# Nanobody design review: an AbiEii/AbiGii family target

The target is a nucleotidyl transferase of the AbiEii/AbiGii toxin family, from Pseudomonadota.

Target sequence: MTTGAQIRKMVKPLLERHDDLAMVGRFMVVKPIHHLRRGVYIDYCRTPRMFDPRTVVDILIPAKDPGSLGLGDFLTDPGIGYWDSTNPDAVERFFSLLEKKILPKLRSTTTFDQYQELAAYYRATAGYYDRQRFVEMLIATAKGDFELALSILEPQQDKQRYLTTIAPSFYPALLARDRIEIAKVLHEWEALAVQKCKLEKFWEPTPFPLELEGA

Starting nanobody, numbered sequentially rather than by an antibody scheme: DVQLVESGGGLVQPGGSLRLSCAASGFTFSLRLMGWFRQAPGKEREFIGAINLRTDSTYYAVSEKGRFTISRDNSKNTLYLQMNSLRPEDTAVYYCAALTSNPFSLGPGSFDYWGQGTLVTVSS

Modelled complex:
Amino acid sequence: MTTGAQIRKMVKPLLERHDDLAMVGRFMVVKPIHHLRRGVYIDYCRTPRMFDPRTVVDILIPAKDPGSLGLGDFLTDPGIGYWDSTNPDAVERFFSLLEKKILPKLRSTTTFDQYQELAAYYRATAGYYDRQRFVEMLIATAKGDFELALSILEPQQDKQRYLTTIAPSFYPALLARDRIEIAKVLHEWEALAVQKCKLEKFWEPTPFPLELEGA
Amino acid sequence: DVQLVESGGGLVQPGGSLRLSCAASGFTFSLRLMGWFRQAPGKEREFIGAINLRTDSTYYAVSEKGRFTISRDNSKNTLYLQMNSLRPEDTAVYYCAALTSNPFSLGPGSFDYWGQGTLVTVSS
């Protein structure tokens, strides 16, 4: 079994070269955290010294479920098919992949519109699943497009029940177009997700797009 | 060539439990993930969850909320789906799937191999 100490030792040079990266457990996050969690999850293989990295881009609302999937991809070593944390050539290939291909994309994916472009790519290449429409509804809400959010949510009674369970005021506020109450709920959800994911140190509370109009 | 065979489907009452099995055979050493999908009549195939064959880490669709558990028996090349607290809306054909590629998502288009499916009916 690969150890956390092995991975932390391996990534240290990369973290020293990039001020916007930090480790939270097995997750290499891109700072700052506003509304998106972006990074590389470095899982530990049963085979010692080996690791299995994947990219993650996810929204933090509604109070991120640790077991849920975000948008992302498993990364494969083009050289030998396995990532070996003690092989200098493999480590350099991993750093090169991150620096030349992965980090530029993660760094440029900062807005809900950019998240939606990425999600559309995954829908076109890997197919659509039910969680995607729920995320579309949440993003529409955050952008203040309550008509779109309601149109997505109305046929999804299971999602309505779930939202009522975690925030009873949300659906009534959406129906009433109550921007103040909606923003309050979104901020409460995001703060809880940040806490659950242990991202407080890197989080910068930021207005949602719905709050920027008409000020 | 990889072959996947599901078993364990059948009729169950609401609130009941079932365990599905997926036996993998052939060139299984190349597989990265194995997972479960389902397809209800008139609906698209829906991701349920997957397991990383290198790390044993599991991934679940948010909608399953802890009712379903994925596990594997390394010695038998067998994937399991334990389903608890079953509801009529869980009625579907359940598919085992496996992938060797490096996809950008865990959607059905990313999986290279599929079983024939096993029917689960939840009805009183």
């Amino acid at each position: 079994m690969t150890t956390g100490a092995q991975i932390r030792k391996m990534v240290k040079p990369l973290l020293e070269r990039h001020d916007d990266l930090a480790m939270v457990g097995r997750f290499m996050v891109v700072k700052p955290i506003h509304h998106l969690r972006r990074g590389v999850y470095i899982d530990y293989c049963r085979t010692p010294r080996m690791f299995d990295p994947r990219t993650v881009v996810d929204i933090l609302i509604p109070a991120k479920d640790p077991g849920s999937l975000g948008l992302g991809d498993f990364l494969t070593d083009p050289g030998i098919g396995y990532w070996d944390s003690t092989n200098p050539d493999a480590v350099e290939r991993f750093f090169s992949l991150l620096e030349k291909k992965i980090l530029p994309k993660l760094r440029s994916t900062t807005t809900f519109d950019q998240y939606q472009e990425l999600a559309a790519y995954y829908r076109a290449t890997a197919g659509y699943y039910d969680r995607q429409r729920f995320v579309e509804m949440l993003i529409a809400t955050a952008k203040g497009d309550f008509e779109l959010a309601l149109s997505i949510l109305e046929p999804q009674q299971d999602k309505q029940r779930y939202l009522t369970t975690i925030a009873p005021s949300f659906y009534p506020a959406l129906l009433a177009r109550d921007r103040i109450e909606i923003a309050k709920v979104l901020h409460e959800w995001e703060a809880l997700a940040v806490q659950k994911c242990k991202l407080e140190k890197f989080w910068e509370p930021t207005p949602f797009p719905l709050e920027l109009e008409g000020a | 060539d990889v072959q996947l065979v599901e078993s364990g489907g059948g009729l169950v009452q609401p609130g009941g439990s079932l365990r599905l099995s997926c036996a993998a055979s052939g060139f299984t050493f190349s597989l990265r993930l194995m997972g479960w999908f389902r397809q209800a009549p008139g609906k698209e195939r829906e991701f349920i969850g997957a397991i990383n064959l290198r790390t044993d880490s599991t991934y679940y669709a948010v909608s399953e909320k802890g009712r379903f558990t994925i596990s594997r028996d390394n010695s038998k090349n067998t994937l399991y789906l334990q389903m608890n607290s079953l509801r009529p809306e869980d009625t579907a054909v359940y598919y085992c799937a496996a992938l060797t590629s490096n996809p950008f998502s865990l959607g059905p288009g990313s999986f290279d191999y599929w079983g024939q499916g096993t029917l689960v009916t939840v009805s009183s």

Every structure and outcome here reflects a computed prediction of the interface, not a laboratory measurement.

## Round 1: L53D

Binder L53, in CDR2, has a backbone hydrogen bond to target R46. With aspartate in its place, the modelled interaction gets stronger, and L53D joins the incumbent, the best design so far.

D53 keeps the backbone bond. Elsewhere, binder E46 gains a salt bridge with target K159, binder Y59 hydrogen-bonds to target R54, and binder V62 meets target Y162, while binder N102 loses its hold on target F74. A negative charge near target R46 may be favorable, but D53 forms no salt bridge, so the cause is uncertain.

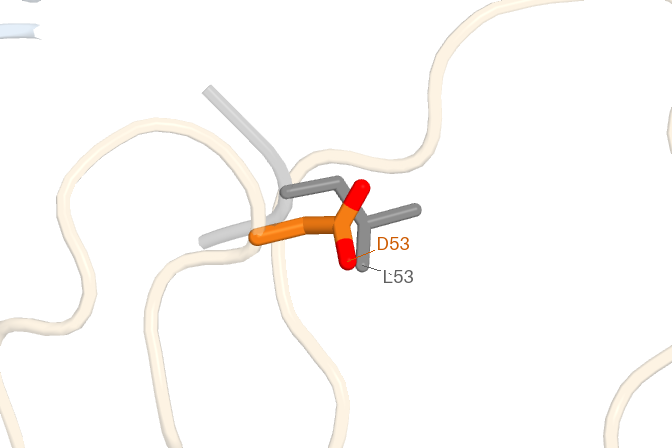
L53D is shown with the old side chain gray and the new one orange; target residues, blue in close-ups, are too distant to be drawn here. Each close-up shows one of several predicted models, with close polar atoms joined by dashes; the discussion ignores those that don't recur across predictions.

## Round 2: R54E

In CDR2, binder R54 forms a salt bridge with target D52, hydrogen-bonds to the backbones of target R46 and G81, and rests against target Y82. Reversing its charge leaves the modelled interaction about the same, so the incumbent keeps R54.

E54 gives up target D52 and G81 but retains the backbone pairing with R46 and the contact with Y82. It adds packing against target C45 and hydrogen bonds to target T47 and the R46 backbone, which plausibly offset the losses.

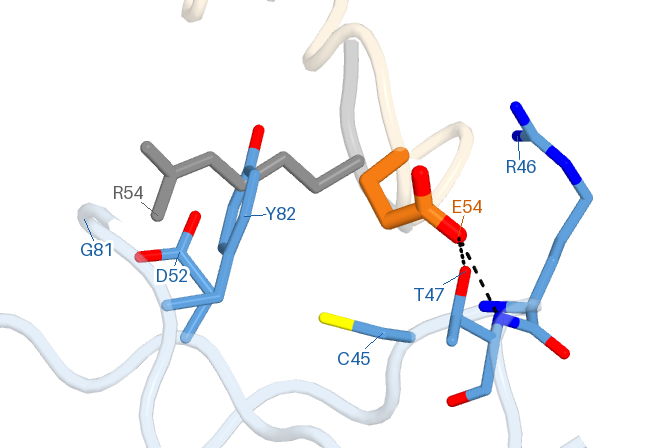
R54E is shown with target C45, R46, T47, D52, G81 and Y82.

## Round 3: T58S+G107F

Binder T58 in CDR2 only grazes target G67, and binder G107 in CDR3 has similarly faint contact with target G72. The pair makes little difference to the modelled interaction and is not kept.

S58 still grazes target G67, and F107 merely brushes target F74 and A126. Binder Y59 trades its hydrogen bond to target R54 for packing against G67. The added ring apparently finds no pocket in which to bury itself.

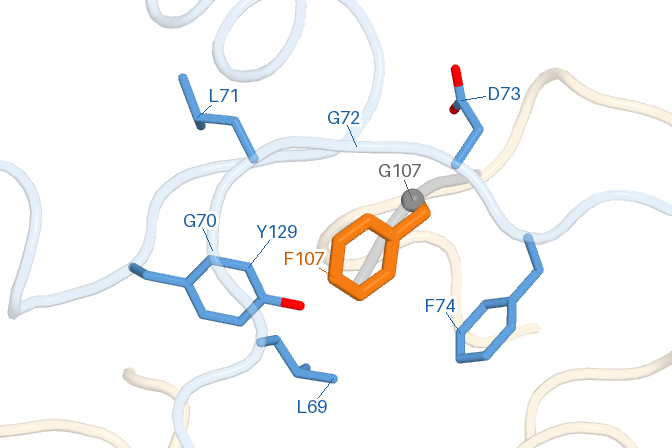
G107F is shown with target L69 through F74 and Y129.

## Round 4: R32G

Binder R32, in CDR1, makes a salt bridge with target D52, lies against F74 and hydrogen-bonds to T76. The modelled interaction gets weaker with glycine, and the incumbent stands.

G32 has no lasting contact with the target, and binder R54 also loses its bond to the target G81 backbone. Arginine probably suits this site because it offers both a positive tip for the aspartate and a long stem for the aromatic ring.

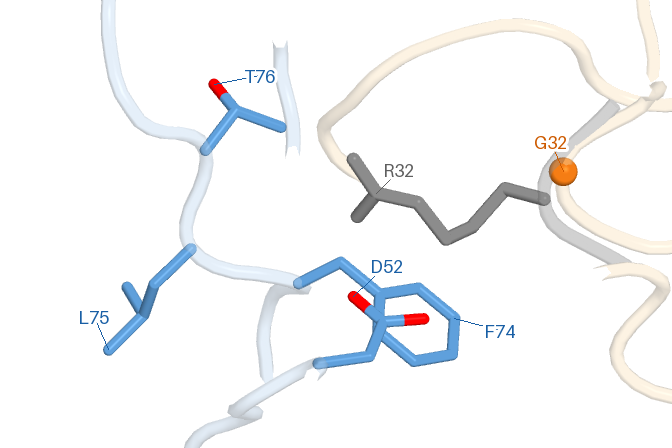
R32G is shown with target D52, F74, L75 and T76.

## Round 5: T55G

Binder T55, in CDR2, hydrogen-bonds to target D43 and nestles against D43, Y44 and C45, where a strand runs into a loop. Removing its side chain makes the modelled interaction much weaker, so T55 stays.

The variant has no reliable predicted pose from which to read contacts. Glycine lacks threonine's hydroxyl and methyl groups and makes the backbone more flexible, which may undo an anchor for CDR2.

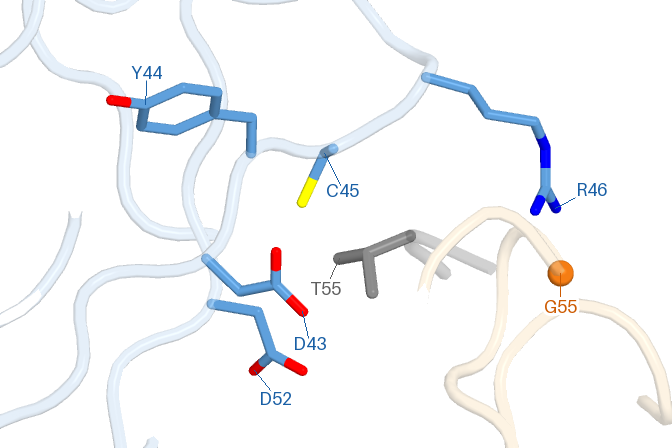
T55G is overlaid on the earlier design's pose, with target D43, Y44, C45, R46 and D52.

## Round 6: R32V

A short, branched hydrophobic side chain replaces binder R32, the partner of target D52, F74 and T76. The result is a much weaker modelled interaction, and the edit is dropped.

The nanobody can no longer be placed with confidence. Valine cannot supply arginine's polar bonds, which likely contributes, though that does not explain why it fares worse than glycine.

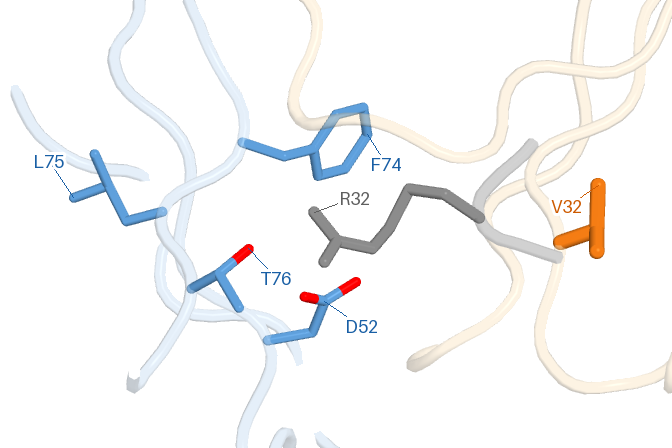
R32V is overlaid on the earlier design's pose, with target D52, F74, L75 and T76.

## Round 7: R32E+P108L

This round reverses the charge of binder R32, which pairs with target D52, and replaces binder P108, a CDR3 residue lying against target L69. The modelled interaction weakens sharply, and neither edit is kept.

No dependable pose emerges. Glutamate may repel target D52, and losing proline may loosen CDR3. Since replacing R32 alone is already costly, the effect of P108L remains unknown.

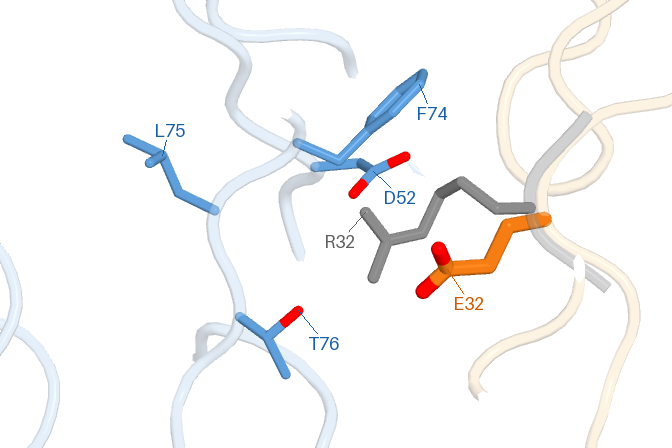
R32E is overlaid on the earlier design's pose, with target D52, F74, L75 and T76.

## Round 8: P103K

Binder P103, in CDR3, has no consistent contact with the target. Lysine here strengthens the modelled interaction, making L53D+P103K the incumbent.

K103 itself only skims target D73, F74 and T125, and the clearer gains belong to its neighbors. Binder N102 and F104 form backbone-to-backbone hydrogen bonds with target F74 and G72, respectively, and F104 also settles against target R54. Removing proline's constraint may let CDR3 align with this stretch of target backbone.

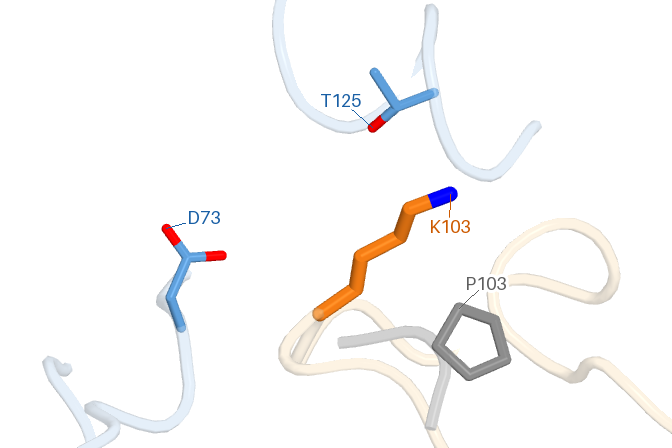
P103K is shown with target D73 and T125, the old binder overlaid on the new pose.

## Round 9: R32Q+D53Y

In the incumbent, binder R32 pairs with target D52 and leans on F74, while binder D53 has its backbone bond to target R46. Together the edits weaken the modelled interaction, and both are discarded.

The nanobody adopts a different pose, in which Q32 hydrogen-bonds to target Y121 and Y53 has no stable partner. Loss of the salt bridge would fit the other edits at position 32, but the tyrosine may also contribute.

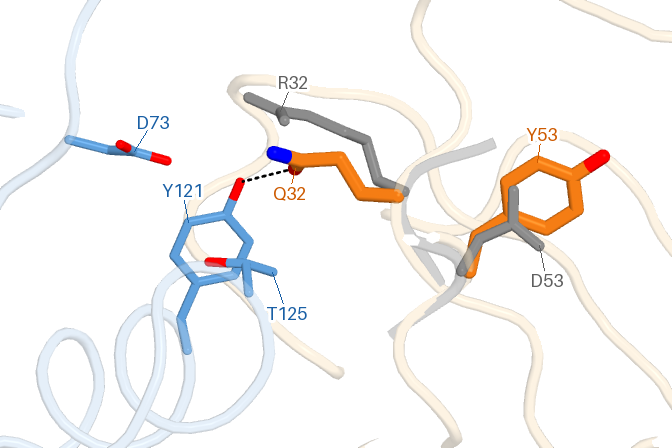
R32Q+D53Y is shown with target D73, Y121 and T125, the old binder overlaid on the new pose.

## Round 10: D56E

Binder D56, in CDR2, forms a salt bridge with target R46. Lengthening it by a methylene group gives a weaker modelled interaction, so D56 remains.

E56 keeps the salt bridge and adds packing against target R46, while binder S110 gains a backbone bond with target A126. These contacts do not explain the decline, though the longer side chain may be more costly to hold in place.

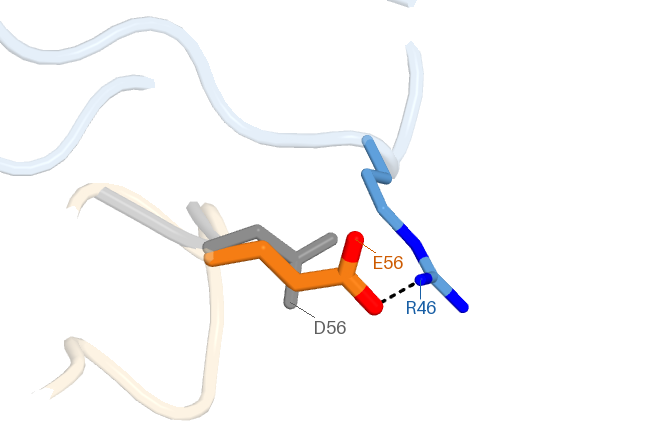
D56E is shown with target R46.

## Round 11: T55S+G107R

Binder T55 bonds to target D43 and fits against D43 through C45, while binder G107 lightly touches target A126, G127 and Y129. The modelled interaction becomes far weaker, leaving the incumbent unchanged.

The prediction settles on no trustworthy pose. Serine keeps the hydroxyl but lacks the methyl group, so lost packing would be consistent with T55G. Arginine at binder position 107 could also disturb CDR3, and this round cannot separate the effects.

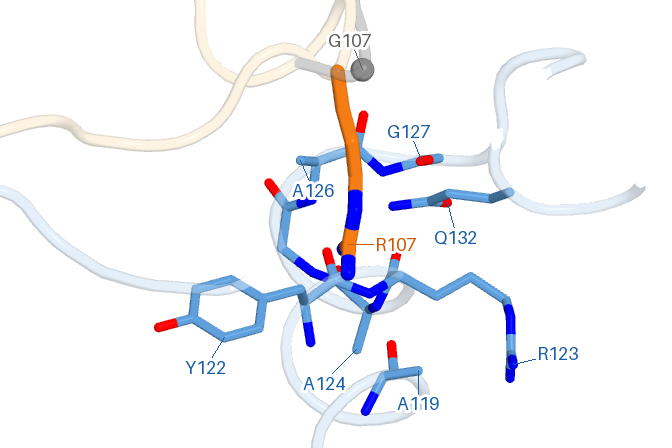
G107R is overlaid on the earlier design's pose, with target A119, Y122 through G127, and Q132.

## Round 12: S57Y

Binder S57, in CDR2, also hydrogen-bonds to target D43. With tyrosine there, the modelled interaction is much weaker, and the edit is set aside.

The variant's placement is too uncertain to assign contacts. A likely problem is that the rigid ring carries the hydroxyl too far out to preserve the bond and cannot easily bend out of the way.

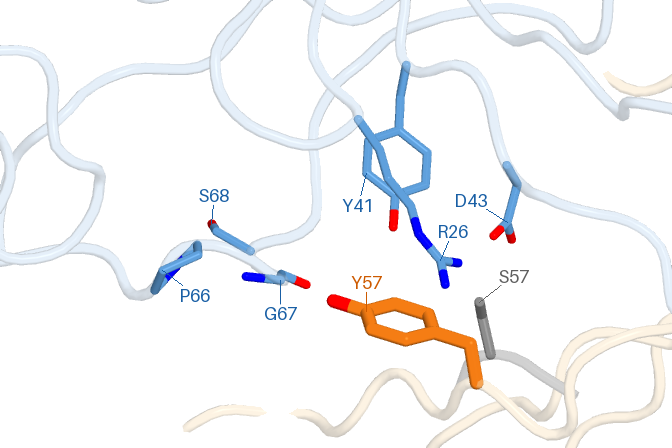
S57Y is overlaid on the earlier design's pose, with target R26, Y41, D43 and P66 through S68.

## Round 13: F104H

In CDR3, binder F104 sits against target R54, L69, D73 and F74 and pairs its backbone with target G72. The modelled interaction holds roughly steady with histidine, and the incumbent retains F104.

H104 covers the same residues, extends its packing to target L71 and G72, and hydrogen-bonds to the backbones of target T55, G72 and D73. The site seems to accept either flat ring, with the polar bonds perhaps only repaying the cost of taking histidine out of water.

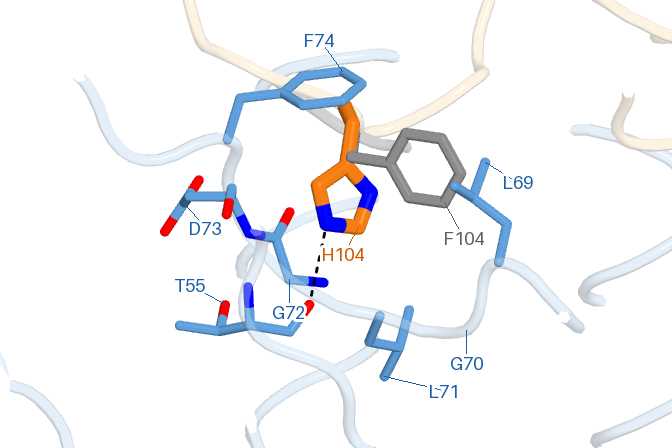
F104H is shown with target T55 and L69 through F74.

## Round 14: S57R

Arginine replaces binder S57, whose hydrogen bond goes to target D43. There is no clear change in the modelled interaction, so S57 stays.

R57 forms a salt bridge with target D43, hydrogen-bonds to Y41 and lies against both, but it also approaches the positive charge of target R26. That repulsion may cancel the gains. Arginine is large too, so tyrosine's problem was probably shape or chemistry more than size.

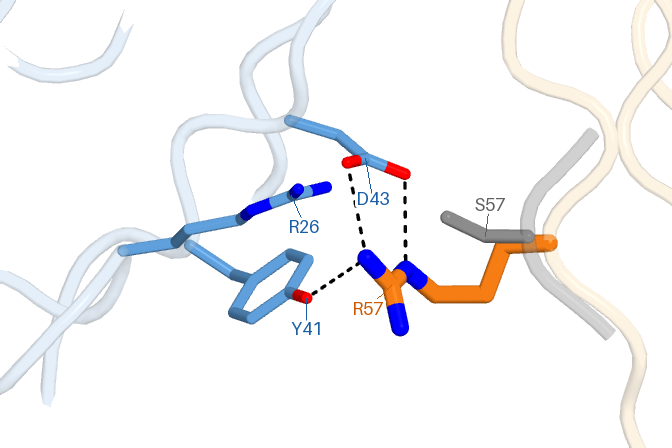
S57R is shown with target R26, Y41 and D43.

## Round 15: S101G+S110N

Both CDR3 serines make marginal contacts, binder S101 with target F74 and binder S110 with target A126. The modelled interaction gets stronger, and both edits enter the incumbent.

G101 still only brushes target F74, whereas N110 now packs against the helix residue A126. Binder K103 gains packing with target Y121 and Y122, as does binder D56 with target R46, although binder F104 loses its packing with target D73. Glycine may let the loop relax while asparagine fills a gap, but neither edit is tested alone.

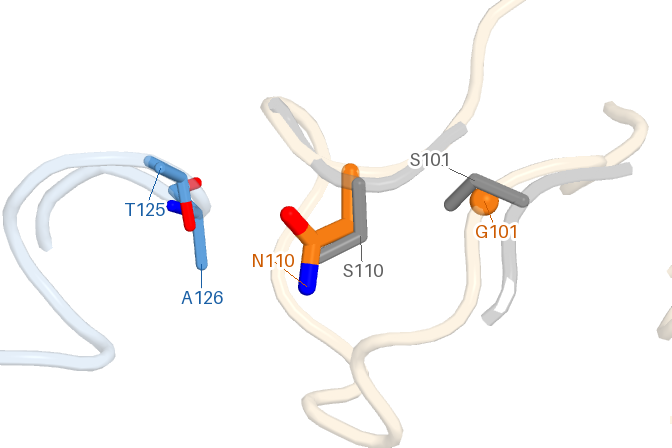
S101G+S110N is shown with target T125 and A126.

## Round 16: K103F+N110W

Binder K103 now hydrogen-bonds to target Y121 and lies along Y121, Y122 and T125, while binder N110 rests on target A126. Aromatic rings at both positions weaken the modelled interaction greatly, and the incumbent holds.

The pose shifts. W110 still meets target A126, but F103 leaves the helix and only grazes target F74. The backbone bonds from binder N102 and F104 to target F74 and G72 disappear, suggesting that one or both rings push CDR3 out of alignment.

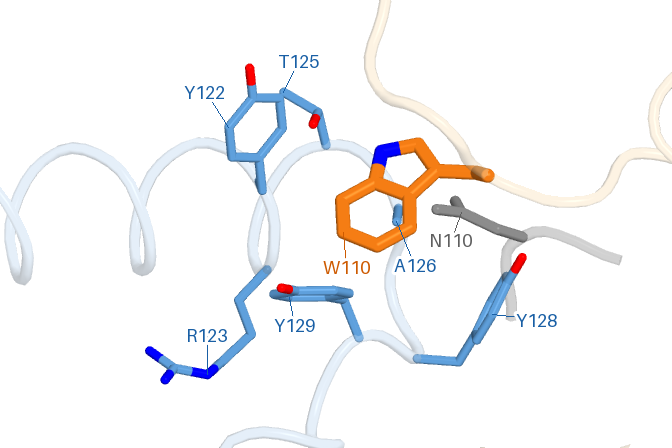
N110W is shown with target Y122, R123, T125, A126, Y128 and Y129.

## Round 17: R54W+D56Q

Binder R54 forms a salt bridge with target D52 and contacts R46, G81 and Y82, while binder D56 pairs with target R46. A far weaker modelled interaction follows, and neither edit is carried forward.

No pose is predicted reliably. Because R54E was tolerated, losing that arginine's charge is unlikely to be the whole cause. Tryptophan's bulk, the missing charge at binder position 56, or both may be responsible.

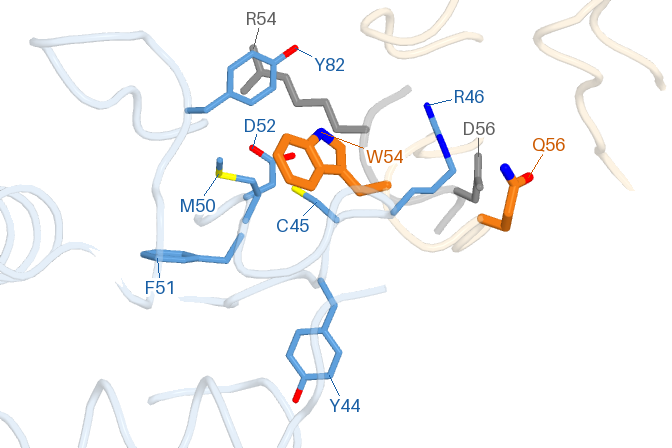
R54W+D56Q is overlaid on the earlier design's pose, with target residues including C45, R46, D52 and Y82.

## The final design: L53D+S101G+P103K+S110N

The incumbent from round 15 is the best design overall, with a much stronger modelled interaction than the starting nanobody.

Final sequence: DVQLVESGGGLVQPGGSLRLSCAASGFTFSLRLMGWFRQAPGKEREFIGAINDRTDSTYYAVSEKGRFTISRDNSKNTLYLQMNSLRPEDTAVYYCAALTGNKFSLGPGNFDYWGQGTLVTVSS

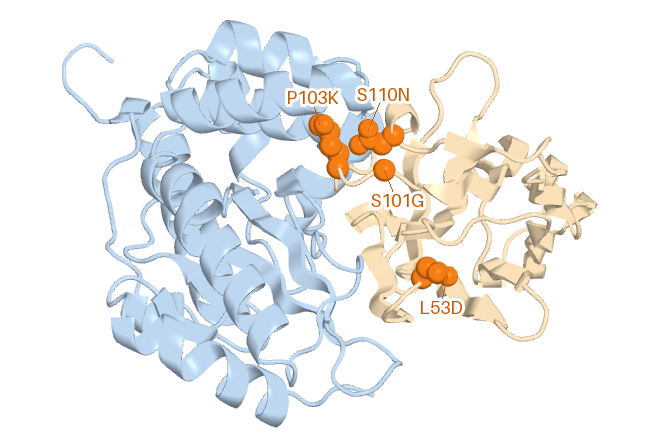
The final complex is shown with the target pale blue, the binder pale orange and the side chains that differ from the start as orange spheres.

## What this target wants from a binder

The predictions favor a polar grip on target D43, R46 and D52. In CDR1 that means arginine at binder position 32, reaching target D52 while lying against F74. In CDR2 they favor threonine at 55 against target D43 through C45, aspartate over leucine at 53, and aspartate over glutamate at 56 opposite target R46. Binder position 54 accepts arginine or glutamate, both of which preserve the backbone pairing with target R46. Position 57 accepts serine or arginine, both of which engage target D43.

In CDR3, the predictions favor a loop whose backbone pairs with target G72 and F74, with phenylalanine or histidine at binder position 104. Lysine is preferred to proline at 103 and ends up along the target helix at Y121, Y122 and T125. Binder G101 and N110 are supported only as a pair.

The clearest changes to avoid, on these predictions, are replacing binder R32, stripping the side chain from T55, lengthening D56 and putting tyrosine at 57. T55S+G107R, K103F+N110W and R54W+D56Q are strongly disfavored as combinations. Extra contacts alone are a poor guide, since D56E, F104H and S57R all add some without strengthening the modelled interaction.